The target is an HTH iclR-type domain-containing protein from Bacteroidales: MDAKTKTINILKETRKVPAHVLEGRKKYVRIRKAILESLKEEGKTIPQIAEATQLPLSETTYYLMTLHKFGEVAVEGIDDMDEYYIYKLTK

The starting design is a 64-residue minibinder: RRKSRRLKKLIEEIYEFFLQSVGGNSAFFKSGKISEEQYKENLKKYQEAFADFVKQAVKIVANQ

The two are predicted to dock like this:
Amino acid sequence: MDAKTKTINILKETRKVPAHVLEGRKKYVRIRKAILESLKEEGKTIPQIAEATQLPLSETTYYLMTLHKFGEVAVEGIDDMDEYYIYKLTK
Amino acid sequence: RRKSRRLKKLIEEIYEFFLQSVGGNSAFFKSGKISEEQYKENLKKYQEAFADFVKQAVKIVANQ
Repeated sequence: MDAKTKTINILKETRKVPAHVLEGRKKYVRIRKAILESLKEEGKTIPQIAEATQLPLSETTYYLMTLHKFGEVAVEGIDDMDEYYIYKLTK
Repeated sequence: RRKSRRLKKLIEEIYEFFLQSVGGNSAFFKSGKISEEQYKENLKKYQEAFADFVKQAVKIVANQ
């Protein structure tokens, strides 16, 4: 795809991006930042991350799985008490 | 039984967040911000992340 075609497509799509798509991206960016910050000091289980970020457990779980697939967090081990995986920053 | 109904409701709620991720990925591709290869890779990652969420959702409902 040449640069001219890319530029035309960008201009068209930028003007037409729906508000709910933009809001979803802002939410993801905010939640990503919160989750990654919560893991800076030590690895945590999903419930621990939810408590640290003050996010609902379901949202924390979904966005953590997303971060894992994009390689931003990794499984470190299993918490002995409840068989939860422990997640930490990838490096 | 009742856990099945609650599980379905939880998954449906998060499915909307998944759709937002897929919609954003599509919009970025259409706007030229990411390549077709990046779009396909991202889509696969979002799909796999949602599948992993579904596996975890059973535990979430059981602990409620």

The site centres on the target helix running from L57 to F70, which exposes the aromatic residues Y62, Y63 and F70 alongside M65 and the positively charged K69. Two binder helices lie against it. The first contributes L10, I14, F17, F18 and S21 around target residues S58 to Y63, while the second extends from N42, at target F70, to I60, at target L57. All structures and effects described here come from a structure prediction model rather than measurement, and real binding may differ.

The starting sequence serves as the initial working design. The first mutation, D52M, replaces a second-helix aspartate that rests against target M65 and forms a salt bridge with K69. Predicted binding by the variant trails far behind that of the working design. The binder adopts a different orientation, with M52 against target H68, V75, Y85 and Y87. Exchanging a charge pair for a hydrophobic side chain may draw it toward this other patch.

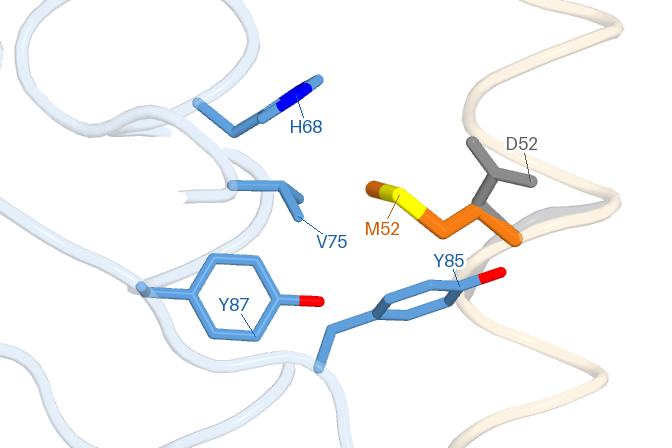
D52M near target H68, V75, Y85 and Y87, with the old side chain in gray, the new one in orange and target residues in blue. Only one of the repeated predictions is pictured each time, with dashes for its possible hydrogen bonds; the text goes by what most predictions agree on, which may be fewer bonds.

F53L changes a second-helix phenylalanine that contacts target S58, T61 and Y62. The variant is predicted to bind much worse. It has no reliable placement on the target, so new contacts cannot be assigned. Since leucine is also nonpolar, hydrophobicity alone appears insufficient here.

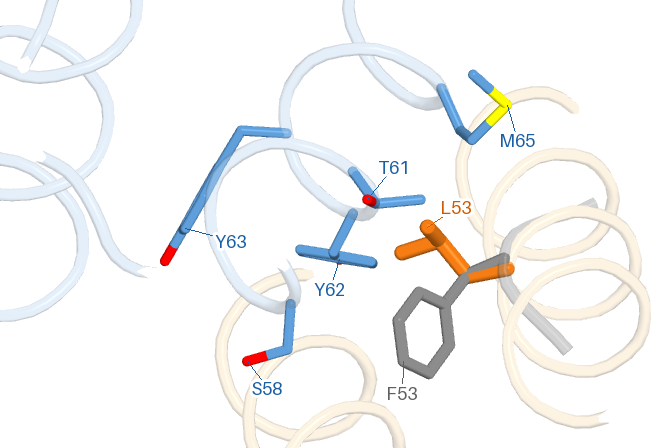
F53L with target S58, T61, Y62, Y63 and M65.

F50I alters a second-helix residue that only grazes target Y62. This design is expected to lose much of its affinity, and its position on the target is uncertain. So slight a contact does not explain the loss; F50 may instead support the binder's own fold.

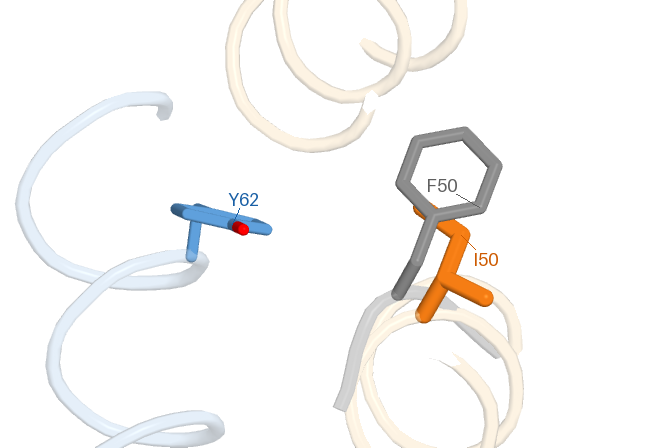
F50I beside target Y62.

The mutation N42M is made in the second helix, where the asparagine lies against target F70. The computed outcome for binding is a steep decline, with no well-defined complex. Methionine often suits an aromatic neighbour, but this position may need the shorter, polar amide.

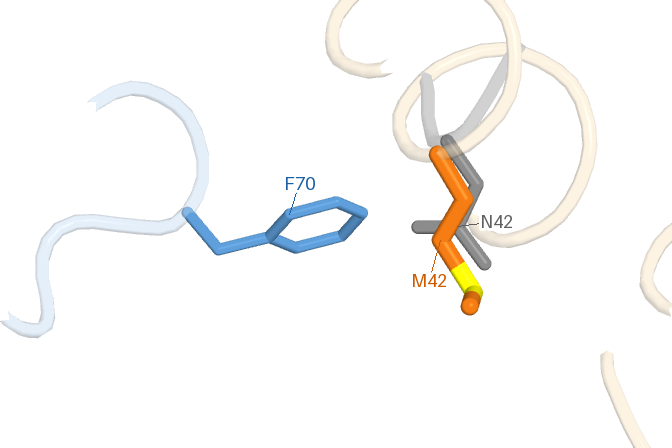
N42M beside target F70.

F18A removes a first-helix ring that contacts target Y62. The prediction for this design is that binding is sharply down. No dependable arrangement emerges, plausibly because a methyl group cannot replace the packing of one aromatic ring against another.

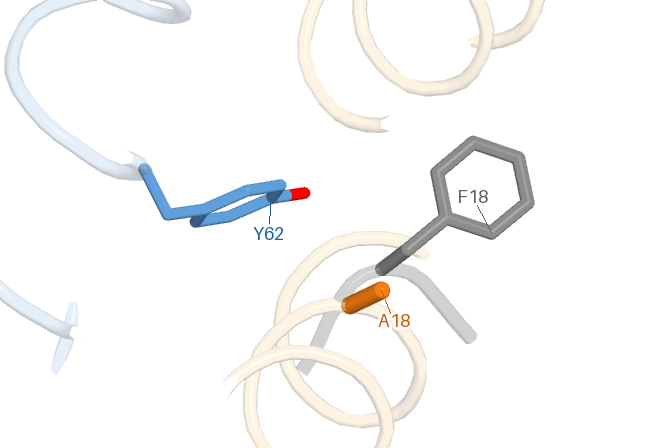
F18A next to target Y62.

F17L and E48R are introduced together. F17, in the first helix, touches target K27, E59, Y62 and Y63, and E48, in the second, forms a salt bridge with target K69. Modelled binding falls far short of that of the working design, and the interface is unresolved. Arginine would place a positive charge beside K69, although the effects of the two mutations cannot be separated.

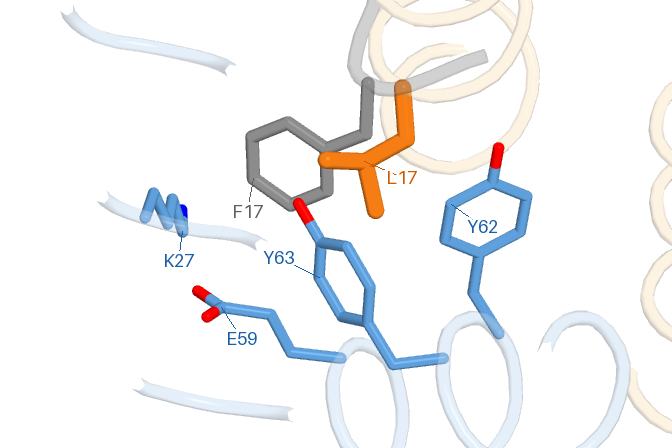
F17L with target K27, E59, Y62 and Y63.

Q56R replaces a second-helix glutamine that sits against target T61. The variant is expected to bind far more weakly. Its contacts cannot be established, but the longer, charged side chain may be hard to accommodate on this part of the surface.

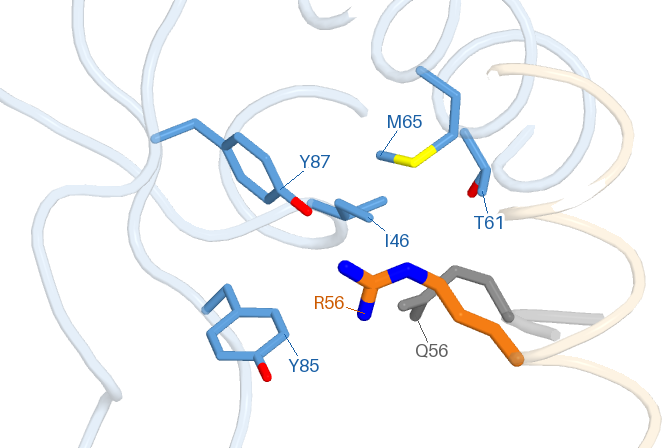
Q56R among target I46, T61, M65, Y85 and Y87.

F28S changes a residue late in the first helix that makes only glancing contact with target R25. The variant is predicted to gain affinity and becomes the working design. S28 likewise only brushes R25, so the contacts do not account for the gain. A small polar group may suit the rim of the interface better than a large hydrophobic ring.

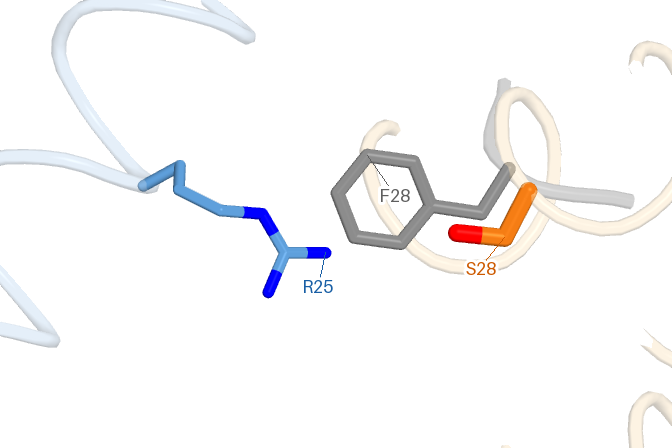
F28S beside target R25.

With F28S in place, F53E substitutes an acid for the ring lying against target S58, T61 and Y62. The expected result is a large decline in binding, and the binder finds no settled position. Partly burying a carboxylate would cost it its surrounding water, probably without a compensating partner.

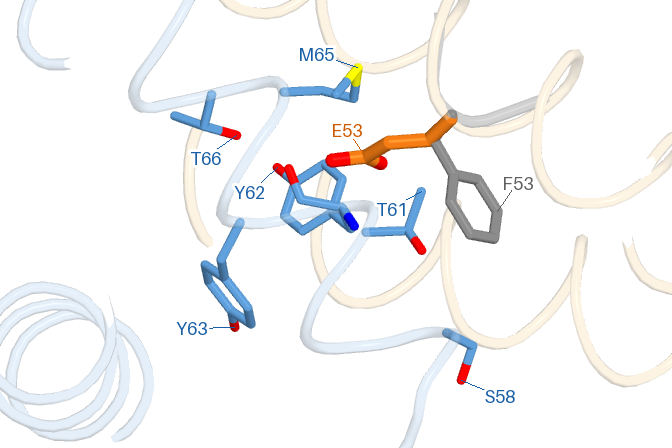
F53E with target S58, T61, Y62 and M65.

Q20T and E48Y alter a first-helix contact with target G24 and the second-helix salt bridge to target K69, respectively. The prediction for the pair is that binding is far down. The bound geometry is indeterminate. Loss of the negative charge is a plausible cause, though the β-branched threonine may also weaken its helix.

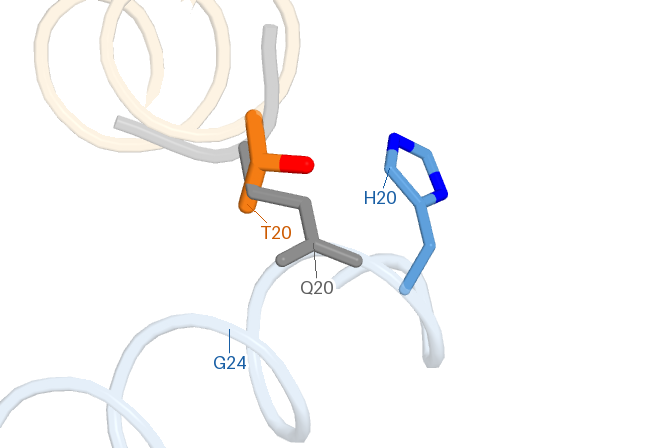
Q20T near target H20 and G24.

F18I is combined with Q56H, changing residues that touch target Y62 and T61, respectively. Computed binding lags far behind that of the working design, and no trustworthy complex results. Each position has also fared poorly when mutated alone, so either or both could be responsible.

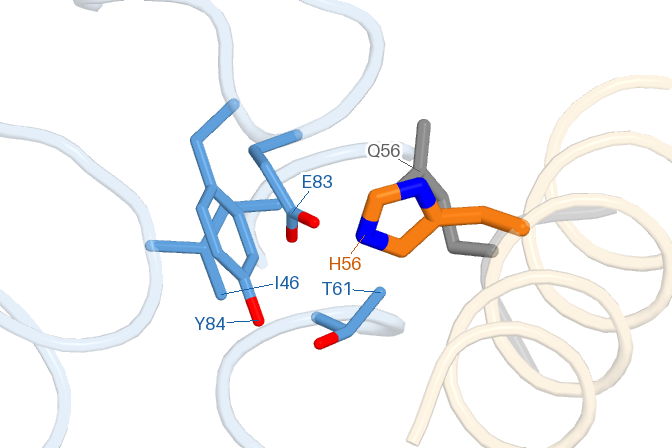
Q56H with target I46, T61, E83 and Y84.

I60K replaces an isoleucine near the end of the second helix that contacts target L57. This design is expected to bind much less well. Its placement is unclear, but a charged lysine is presumably a poor partner for the aliphatic side chain of L57.

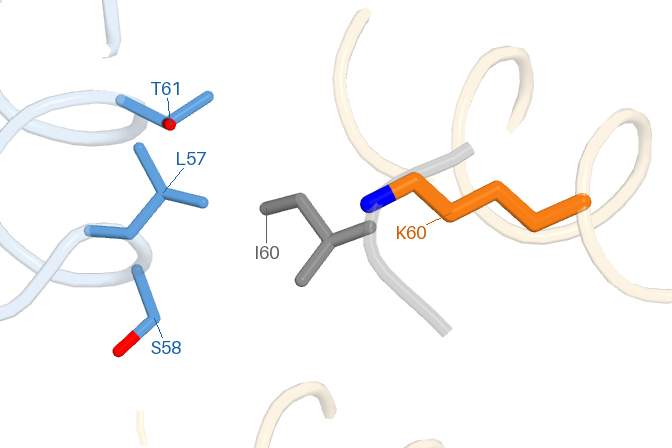
I60K near target L57, S58 and T61.

K45F changes a second-helix lysine that lies along target K69 and F70. The variant is predicted to lose substantial affinity, and no new contacts can be read with confidence. The flexible lysine chain may fit between these neighbours in a way that a rigid ring cannot.

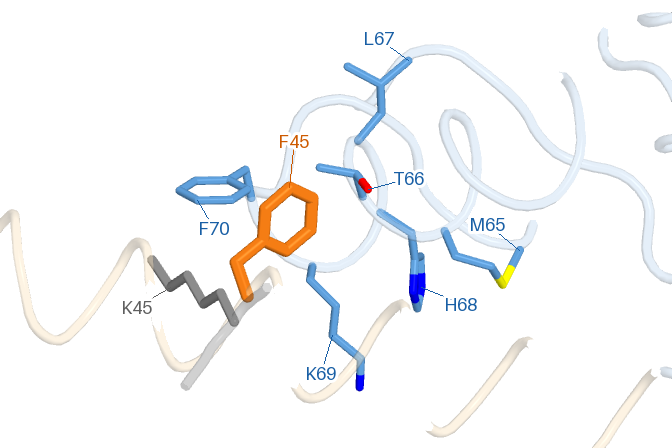
K45F with target residues M65 through F70.

The single mutation E48M is made at the glutamate that pairs with target K69. The modelled outcome is a severe decline in binding, without a defined interface. Methionine offers similar reach but no charge, which suggests that the salt bridge matters. Its loss could also suffice to explain the designs containing E48R and E48Y.

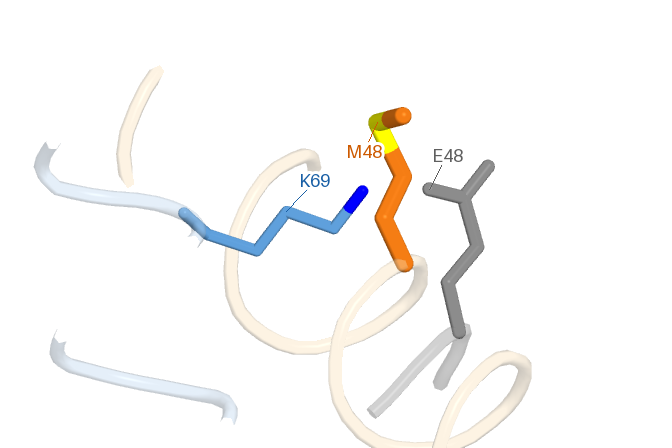
E48M beside target K69.

F17I and E48W replace the ring touching target K27, E59, Y62 and Y63 and the acid facing target K69. The prediction has binding strongly down, with the binder's location uncertain. The charge at position 48 is again missing, so the result says little about isoleucine at 17.

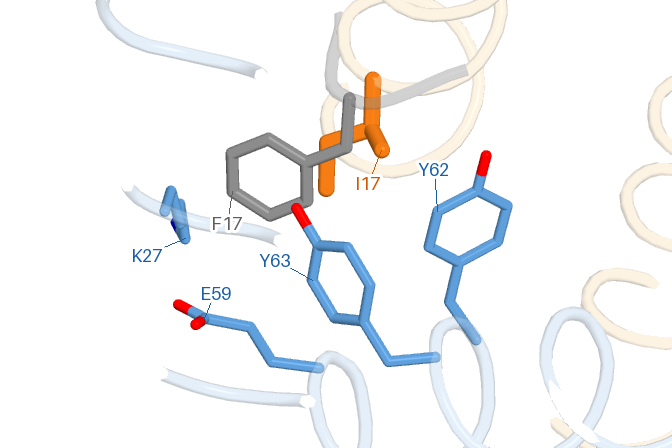
F17I with target K27, E59, Y62 and Y63.

F17W and F53N change two phenylalanines that meet target Y62 from different helices, the former also touching K27, E59 and Y63 and the latter S58 and T61. Expected binding falls far below that of the working design. No reliable complex is obtained. Tryptophan may crowd the site, or asparagine may bury unpaired polar groups; this design cannot distinguish the two.

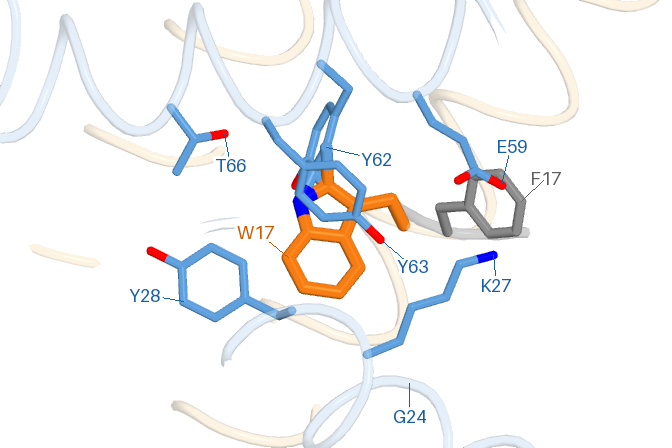
F17W among target K27, Y28, E59, Y62 and Y63.

E12R is paired with F53A. E12, in the first helix, has no persistent target contact, whereas F53 lies against target S58, T61 and Y62. The variant is predicted to bind better, and both mutations join F28S in the working design. R12 also lacks a persistent contact, while A53 sits against target T61, Y62 and M65. Binder L10 now reaches target L57, and binder E13 touches and hydrogen bonds to target S58. Contacts from binder I14, Q20 and F50 to target E59, G24 and Y62, respectively, disappear. Small, helix-favoring alanine may let the helices settle in a way that leucine, glutamate and asparagine do not, but its contribution is not isolated from that of E12R.

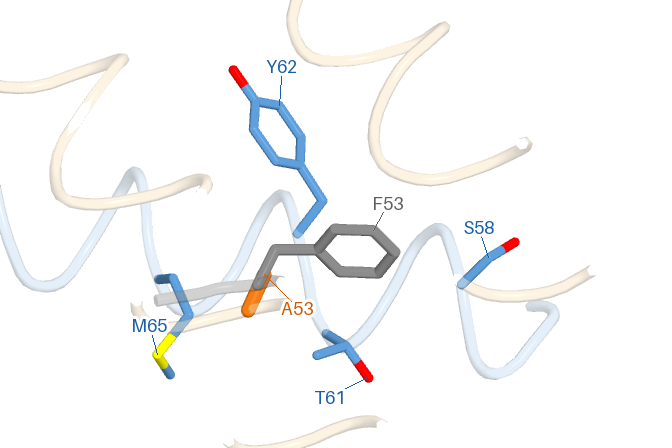
F53A with target S58, T61, Y62 and M65.

F17P replaces the first-helix ring that now contacts target K27, S58, E59, Y62 and Y63. The variant is expected to keep roughly the affinity of the working design, and the mutation is not carried forward. P17 touches only target Y62 and Y63. Binder Q56 gains contact with target T61, while binder L10 and E13 lose theirs with target L57 and S58, respectively. Proline usually strains a helix, and the contacts do not fully explain this tolerance; packing against the tyrosines may be what matters most here.

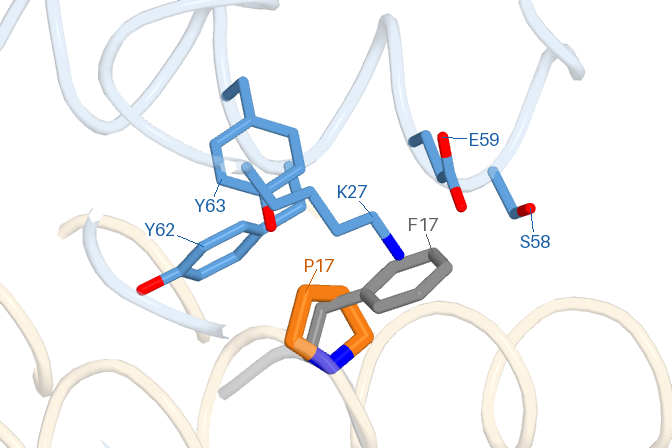
F17P with target K27, S58, E59, Y62 and Y63.

The mutations I14R and N63T are made together. I14, in the first helix, rests on target S58 and Y62, and N63, in the second, hydrogen bonds to target Y84. The predicted outcome is a large decline in binding, with no clear bound arrangement. Arginine would bring charge into a packed position and threonine may not preserve the hydrogen bond, so either could contribute.

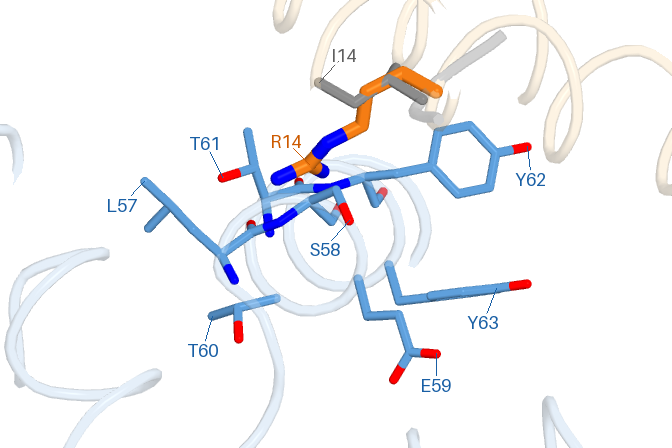
I14R with target residues L57 through Y63.

The best design overall carries E12R, F28S and F53A, has a confidently modelled interface, and is predicted to bind far better than the start: RRKSRRLKKLIREIYEFFLQSVGGNSASFKSGKISEEQYKENLKKYQEAFADAVKQAVKIVANQ

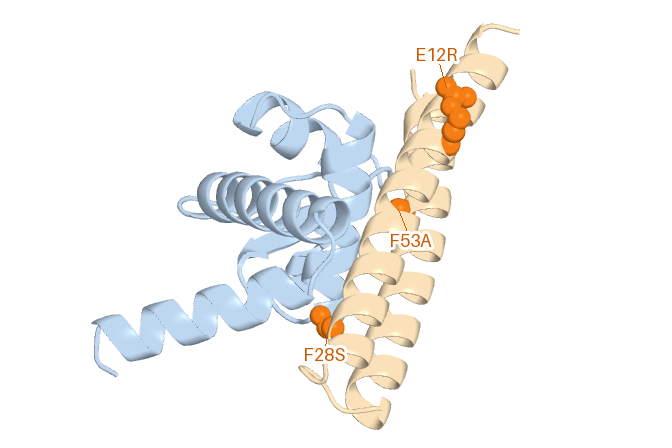
The final complex, with the target in pale blue, the binder in pale orange and the side chains of E12R, F28S and F53A as orange spheres.

The predictions favor a binder that presents mostly nonpolar side chains around target Y62. On the first helix these are I14, an aromatic ring at 18 and a residue at 17 that reaches target Y62 and Y63, where phenylalanine and proline perform similarly. Binder E13 and S21 add hydrogen bonds to target S58 and Y62, respectively. At the rim, serine is preferred to phenylalanine at 28, and in the final complex it hydrogen bonds to target R25.

On the second helix, the favored pattern is acids at 48 and 52 facing target K69, N42 and K45 against target F70, and a hydrophobic residue at 60 against target I46, L57 and Y84. Alanines at 49 and 53 lie close to the target helix, although the support for A53 comes only in combination with R12. F50 and Q56 are best retained, and K59 and N63 make hydrogen bonds to the target loop at E83 and Y84. The predictions argue against removing either acid, placing charge at 53 or 60 (and possibly 14), or introducing methionine at 42, phenylalanine at 45, leucine at 53 or arginine at 56.